# A nanobody against Mycobacterium tryptophanase

A tryptophan on a helix of Mycobacterium tryptophanase lies at the heart of this binding site, with acidic residues and a second tryptophan nearby. The binder is a 119-residue nanobody. All structures here are computed, so every effect on binding is a prediction, not a measurement.

Target: MRTMDCMDEWAESDLAWELADISCQLISDSDRAQFYVALGAGYNYNAIDTLLKALHSSDLAVTSALAARLADWLSVYAHHNDAPELRAMIEALRPVS

Starting nanobody: QVKLQESGGGLVQPGGSLRLSCASSVPASRIKRMGWYRQAPGKQRELVAGIDLDGTTPYADSVKGRFTISRDDAKNTVFLQMNSLTTEDTAVYYCNADVYLGIPIGRYWGQGTQVTVSS

This is the structural model for those sequences.
């Protein structure tokens, strides 16, 4: 298991913000403000987890590049109890082509 | 409204230097962190260098030892000194900032400045 460095944290933050830009409408109006407070505070894993679960429940498509970045991101957390579930969600994402 | 303006791009020969500037319309006290990103044709945008409130400055491996990020809080400006440039550094360079809007954070981008390294 590799440890997360400053560049990894910046990349995770970038991924979380990009994912939020395309999918924040999937979060209820009442929860969205609190979601962005948490995102801005740097809770990037929780933000990605929340958005990925929302995407999984929707018809919203993502680019193949974004899906690949999500797969790469999850590889850092391969030991995490939720990793198999999140991997299945990433693999099920509908591509934009 | 938050605005970021890059400057200092241009055409330079391999081995040359450029200094990029990013001026912010908001004071440094409202900026959580700033970064320089670049995007070459056909490639994804990548982080080049960042600077946060505690002075931590991450660099991409490809630029370590050649590029230096710094800031001048009095001018609300962040700089990227780029030395020993190669053709691999050719890209549009973007300034990015995470800005306090009260408790929440907004993320903002500049319009970009072209850097071309060519003999």
């Amino acid at each position: 298991m590799r440890t997360m460095d400053c560049m990894d944290e910046w990349a995770e933050s970038d991924l979380a913000w990009e994912l939020a830009d395309i999918s924040c409408q999937l979060i209820s109006d009442s929860d969205r403000a609190q979601f962005y407070v948490a995102l801005g505070a740097g809770y990037n894993y929780n933000a990605i987890d929340t958005l990925l679960k929302a995407l999984h429940s929707s018809d919203l498509a993502v680019t193949s590049a974004l899906a690949a970045r999500l797969a790469d991101w999850l590889s850092v957390y391969a030991h995490h109890n939720d990793a198999p579930e999140l991997r299945a969600m990433i693999e099920a994402l509908r591509p934009v082509s | 409204q938050v605005k970021l303006q890059e400057s200092g791009g241009g055409l330079v020969q391999p081995g040359g230097s450029l200094r990029l500037s990013c001026a912010s319309s908001v004071p440094a006290s409202r900026i959580k962190r700033m970064g320089w990103y670049r995007q070459a044709p056909g490639k994804q945008r990548e982080l080049v260098a960042g600077i946060d409130l505690d002075g931590t400055t991450p660099y991409a491996d490809s630029v370590k030892g050649r590029f230096t990020i710094s800031r001048d809080d009095a001018k609300n400006t962040v700089f990227l000194q780029m030395n020993s440039l190669t053709t691999e550094d050719t890209a549009v360079y973007y300034c990015n900032a995470d800005v306090y809007l009260g408790i929440p954070i907004g993320r903002y981008w500049g319009q970009g400045t072209q850097v071309t390294v060519s003999s």

Numbering is sequential along each chain, not by an antibody scheme. The central tryptophan is target W10, which meets binder R33, L47 and P58. Binder Y37 hydrogen-bonds to target D14, while the CDR3 loop reaches target W17, V37 and G40. Each step changes the running best nanobody, initially the starting design.

## The three binding loops

Step 1. Binder T56 grazes target C6, and binder I103 rests on target V37. What does T56S/I103V do?

Result: Predicted affinity is about the same, and the running best stays. Both smaller residues keep their contacts, suggesting that the lost methyl groups matter little.

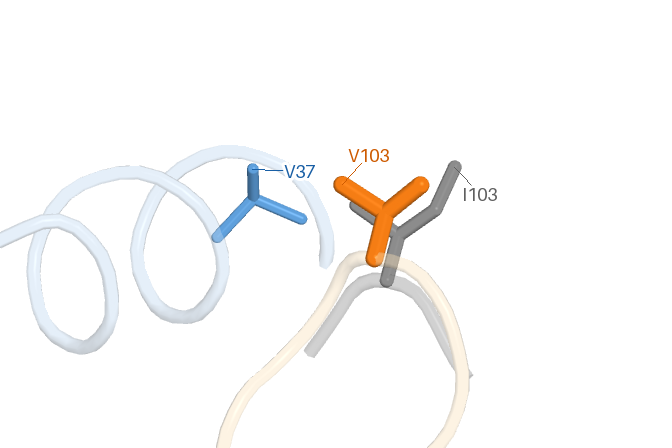
I103V beside target V37, with the old side chain gray, the new one orange and the target blue. Dashes in these pictures mark polar contacts in a single prediction; only those that persist from model to model count as bonds in the text.

Step 2. Binder R33 forms a salt bridge with target E9, lies against W10 and hydrogen-bonds to S13; binder T56 skims target C6. How does R33D/T56R fare?

Result: Predicted affinity decreases sharply, and no reliable binding arrangement emerges. Placing an acid near target E9 is the likely cause, though this step does not isolate it.

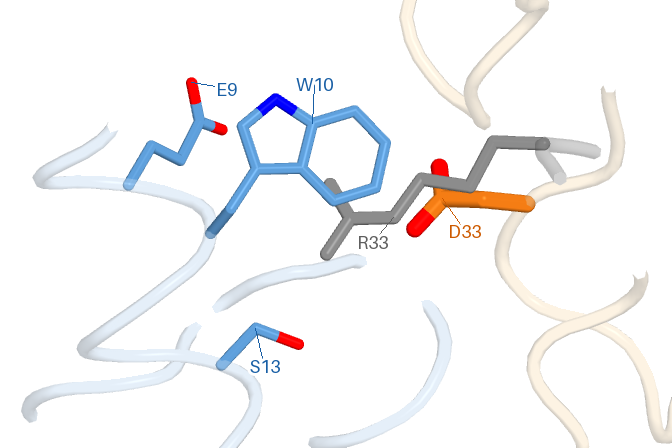
R33D with target E9, W10 and S13.

Step 3. Binder M34, in CDR1, only brushes target W10. What follows from M34T?

Result: Predicted affinity increases, and M34T joins the running best. Threonine touches W10 just as faintly, so the contacts do not explain the gain.

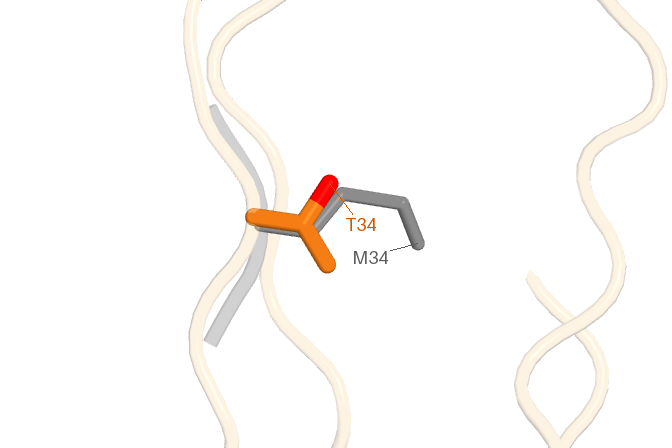
M34T, with no target residue close enough to draw.

## Around CDR3

Step 4. Binder I105 sits against target G40, and binder G106 grazes target W17. What happens with I105L/G106N?

Result: Predicted affinity decreases. L105 meets target W17, L39 and G40, and binder P104 gains target Y36. However, binder I103 leaves target V37, and hydrogen bonds vanish from binder K32 to the target G40 backbone and from binder R107 to target S13. These losses may outweigh the added packing.

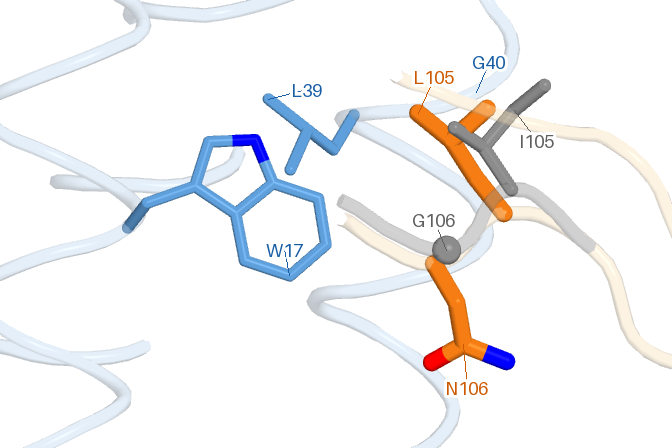
I105L/G106N with target W17, L39 and G40.

Step 5. Binder T56 brushes target C6, while binder D98 has no stable partner on the target. What does T56R/D98R bring?

Result: Predicted affinity is essentially unchanged, and neither change is kept. R56 still only brushes C6, but R98 bonds to target S13, pairs with D14 and lies against W17. Binder R107 gains a salt bridge to target D21, and binder P104 meets target Y36. Binder R33 and R107 both lose S13, perhaps offsetting the gains.

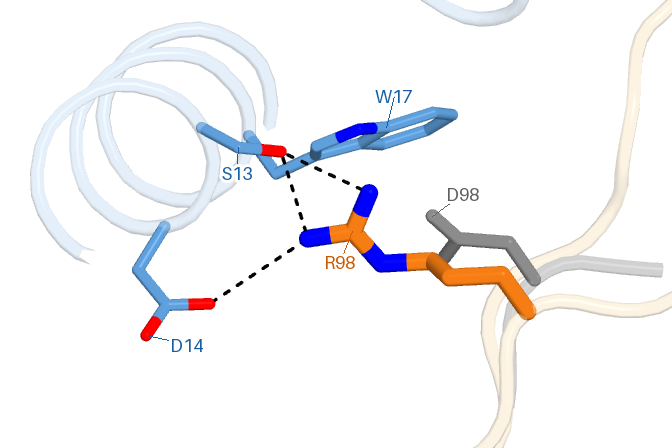
D98R with target S13, D14 and W17.

Step 6. Binder Y100 makes no lasting target contact. What is the effect of Y100W?

Result: There is a decrease in predicted affinity. W100 merely skims target G40. Binder R33, P104 and I105 gain target D14, Y36 and L39 respectively, but binder K32 and R107 lose their hydrogen bonds. The larger ring may shift the loops unfavorably.

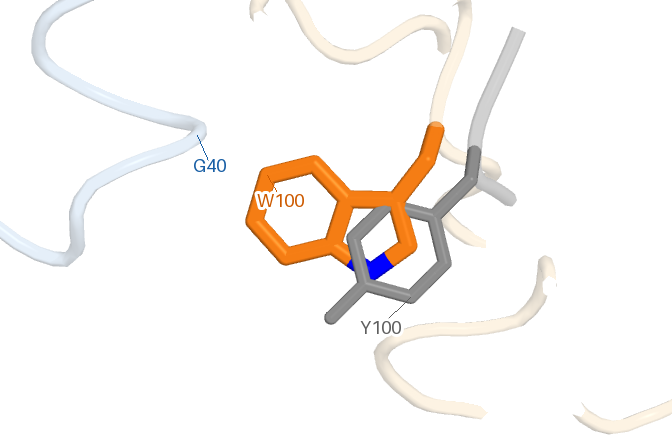
Y100W beside target G40.

Step 7. Binder I103 contacts target V37, while binder R107 engages target S13, D14 and W17. How does I103R/R107N turn out?

Result: Predicted affinity decreases greatly, leaving the nanobody's placement uncertain. Asparagine lacks the charge and reach of R107, and R103 brings charge to a hydrophobic contact. Either could be responsible.

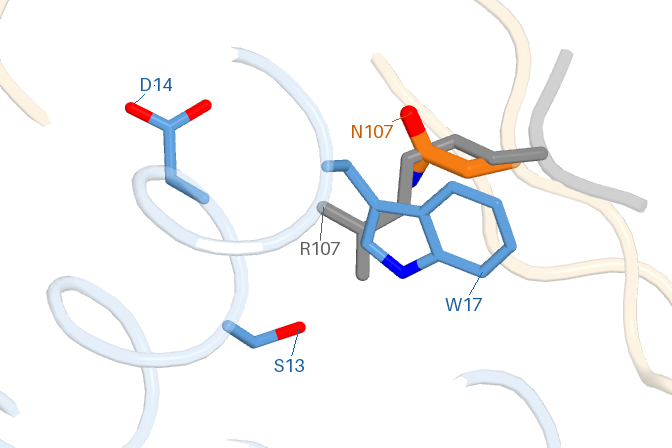
R107N with target S13, D14 and W17.

## From the W10 helix to the G40 patch

Step 8. Binder I51 and G106 lightly touch target W10 and W17, respectively. What comes of I51Y/G106A?

Result: Predicted affinity decreases. Both contacts remain faint, and binder P104 gains target Y36. Binder D52 now lies near target E9, so repulsion between the acids may contribute.

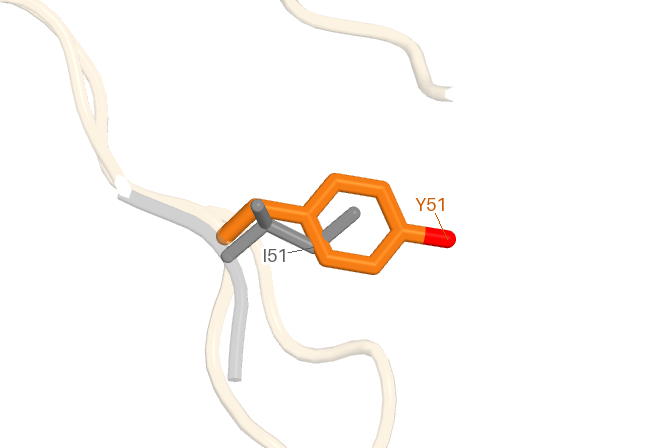
I51Y, with no target residue near enough to show.

Step 9. Binder K32 bonds to the backbone of target G40, and binder R33 contacts target E9, W10 and S13. What about K32R/R33Y?

Result: A large decrease in predicted affinity follows, with no dependable model of the complex. Tyrosine cannot form a salt bridge, which fits a need for positive charge at binder position 33, although K32R may also contribute.

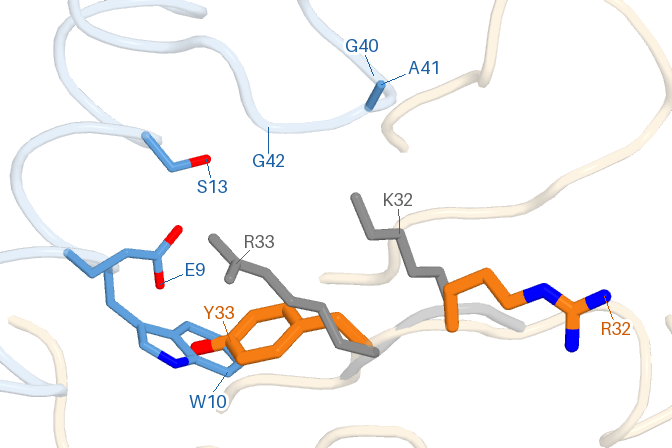
K32R/R33Y laid onto the earlier design's pose, with target E9, W10, S13, G40, A41 and G42.

Step 10. Binder I103 and I105 cover target V37 and G40. How does the design respond to I103F/I105H?

Result: Its predicted affinity decreases. F103 finds no stable contact, and H105 only grazes target Y36 and V37. Binder Y100 reaches G40, but binder K32 loses its bond there. This patch seems to suit aliphatic side chains better than rings.

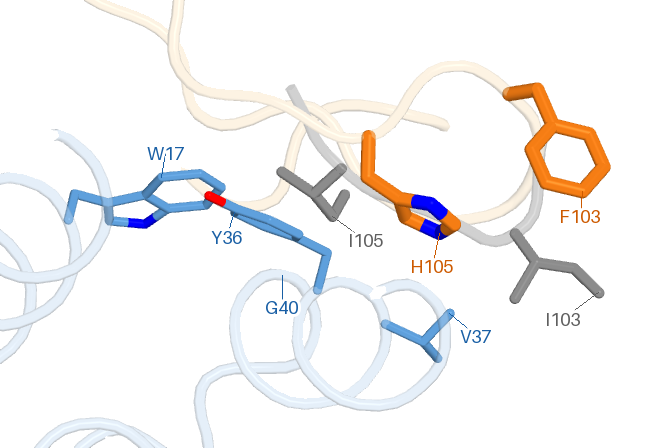
I103F/I105H with target W17, Y36, V37 and G40.

## CDR2 and the target helix

Step 11. Binder D52 has no consistent target contact. What does D52Y do?

Result: Predicted affinity decreases. Y52 lies against target W10, binder Y37 bonds to that tryptophan, and binder T56 settles on target C6. Binder R33 trades target E9 and S13 for D14, while binder K32 loses target G40. The lost polar contacts may cost more than the ring supplies.

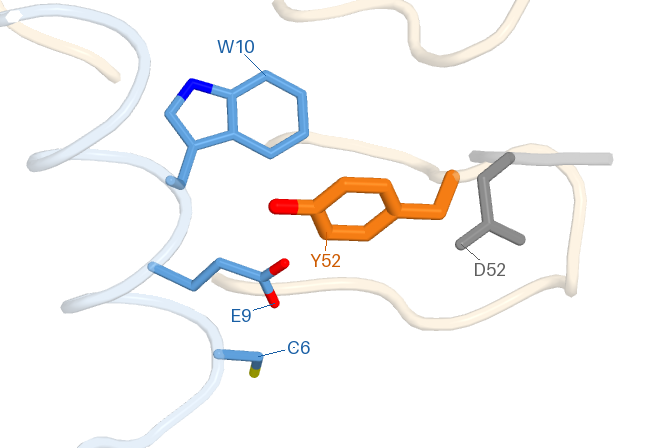
D52Y with target C6, E9 and W10.

Step 12. Binder P58 nestles against target C6, M7 and W10. What happens with P58L?

Result: Predicted affinity decreases steeply. Leucine keeps M7 and W10 but loses C6. Proline's compact ring probably fits this spot closely, and its rigidity may also steady the backbone.

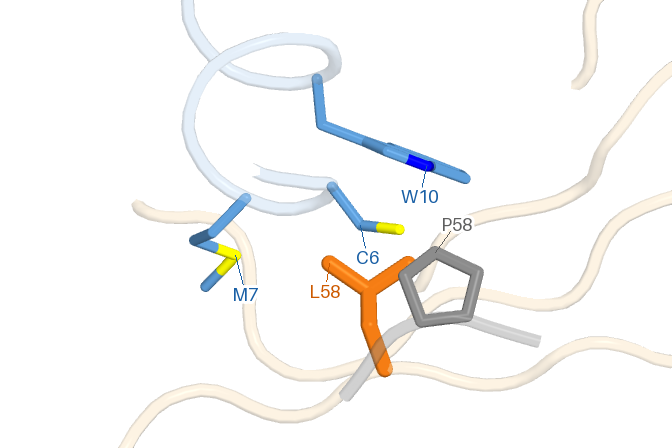
P58L with target C6, M7 and W10.

Step 13. Binder K32 bonds to target G40, and binder P58 meets target C6, M7 and W10. How does K32L/P58V fare?

Result: The decrease in predicted affinity is large, and the complex cannot be modelled with confidence. Losing proline is a plausible cause, given step 12, but leucine's side chain also cannot make lysine's hydrogen bond.

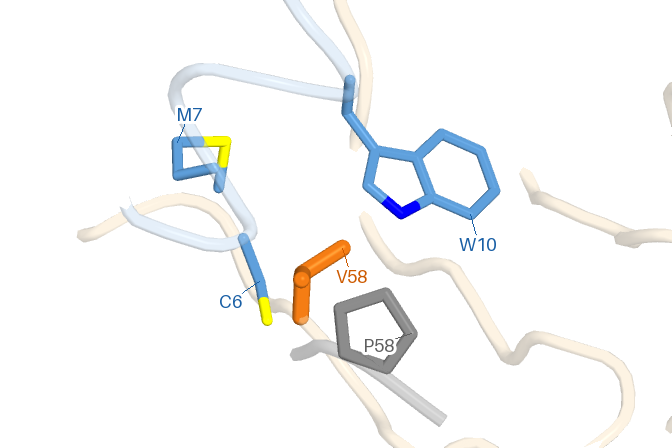
P58V with target C6, M7 and W10.

Step 14. Neither D52 nor D98 of the binder holds a steady target contact. What follows from D52Y/D98R?

Result: Predicted affinity increases, and both changes enter the running best. Y52 bonds to target E9 and rests on W10. R98 bonds to target S13, including its backbone, forms a salt bridge with D14 and lies along W17. Binder R33, Y37 and T56 rearrange their contacts as in step 11, and binder R107 releases S13.

Neither change helps in its earlier setting, so they appear to cooperate. Perhaps R98 takes over S13 when Y52 displaces R33.

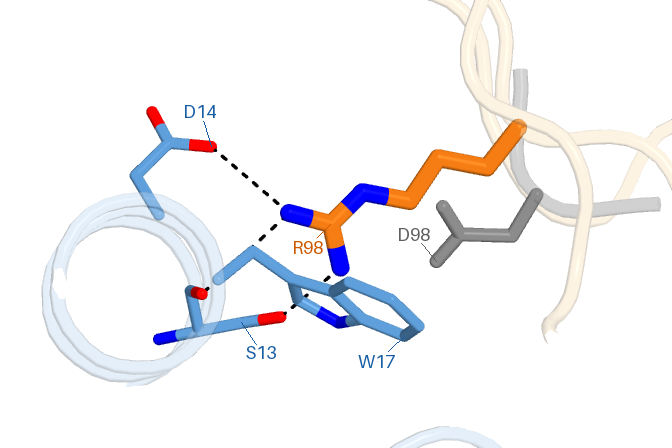
D98R with target S13, D14 and W17.

Step 15. Binder T56 now rests on target C6, and binder P104 on target W17 and Y36. What does T56R/P104E bring?

Result: An increase in predicted affinity makes this the running best. R56 keeps C6 and forms a salt bridge with target E9, binder Y52 gains C6, and E104 only skims target V37. R56 plausibly supplies the charge partner that E9 loses in step 14, but its effect is not separated from that of P104E.

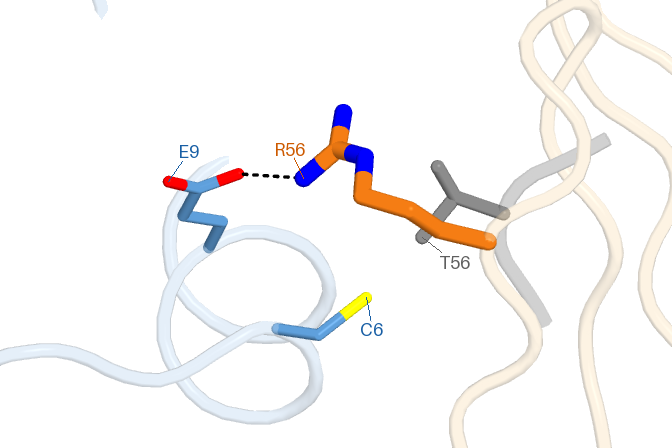
T56R with target C6 and E9.

Step 16. Binder G50 grazes target W10, and binder Y59 grazes target M7. What is the effect of G50A/Y59D?

Result: Predicted affinity decreases sharply, with no trustworthy placement of the nanobody. Alanine may crowd W10, or aspartate may unsettle the segment holding binder P58; there are no reliable contacts to decide between them.

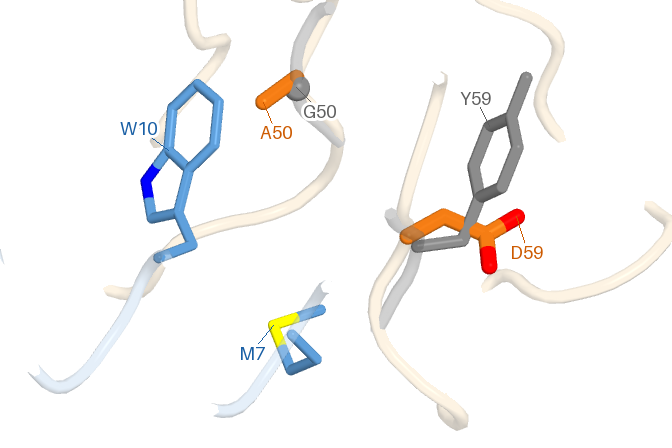
G50A/Y59D laid onto the earlier design's pose, with target M7 and W10.

## The whole interface

The overall best design comes from step 15 and carries M34T/D52Y/T56R/D98R/P104E. Its predicted affinity is far higher than at the start, and its interface is modelled with confidence.

Final nanobody: QVKLQESGGGLVQPGGSLRLSCASSVPASRIKRTGWYRQAPGKQRELVAGIYLDGRTPYADSVKGRFTISRDDAKNTVFLQMNSLTTEDTAVYYCNARVYLGIEIGRYWGQGTQVTVSS

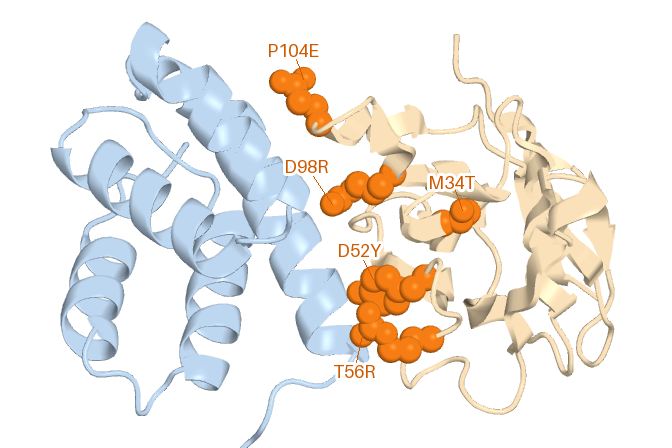
The final complex, with the target pale blue, the binder pale orange and side chains that differ from the start as orange spheres.

The predictions favor arginines along the target's acidic stretch: binder R56 for target E9, binder R33 and R98 for target D14, and binder R107 for target D21. R98 and R107 also lie against target W17, so arginine offers both charge and packing.

Around target W10, they favor proline at binder position 58 and tyrosine at 52, the latter when accompanied by R98. Binder L47 and Y37 add hydrophobic packing and hydrogen bonds, though neither is varied, and threonine at 34 is favored for unclear reasons. At target V37 and G40, the preference is for aliphatic residues at binder positions 103 and 105, with K32 bonding to the target backbone.

The predictions argue against replacing binder P58 or enlarging Y100. On the evidence of paired changes, they also disfavor removing the positive charge at 33 or 107, placing rings at 103 and 105, and enlarging the glycines at 50 and 106.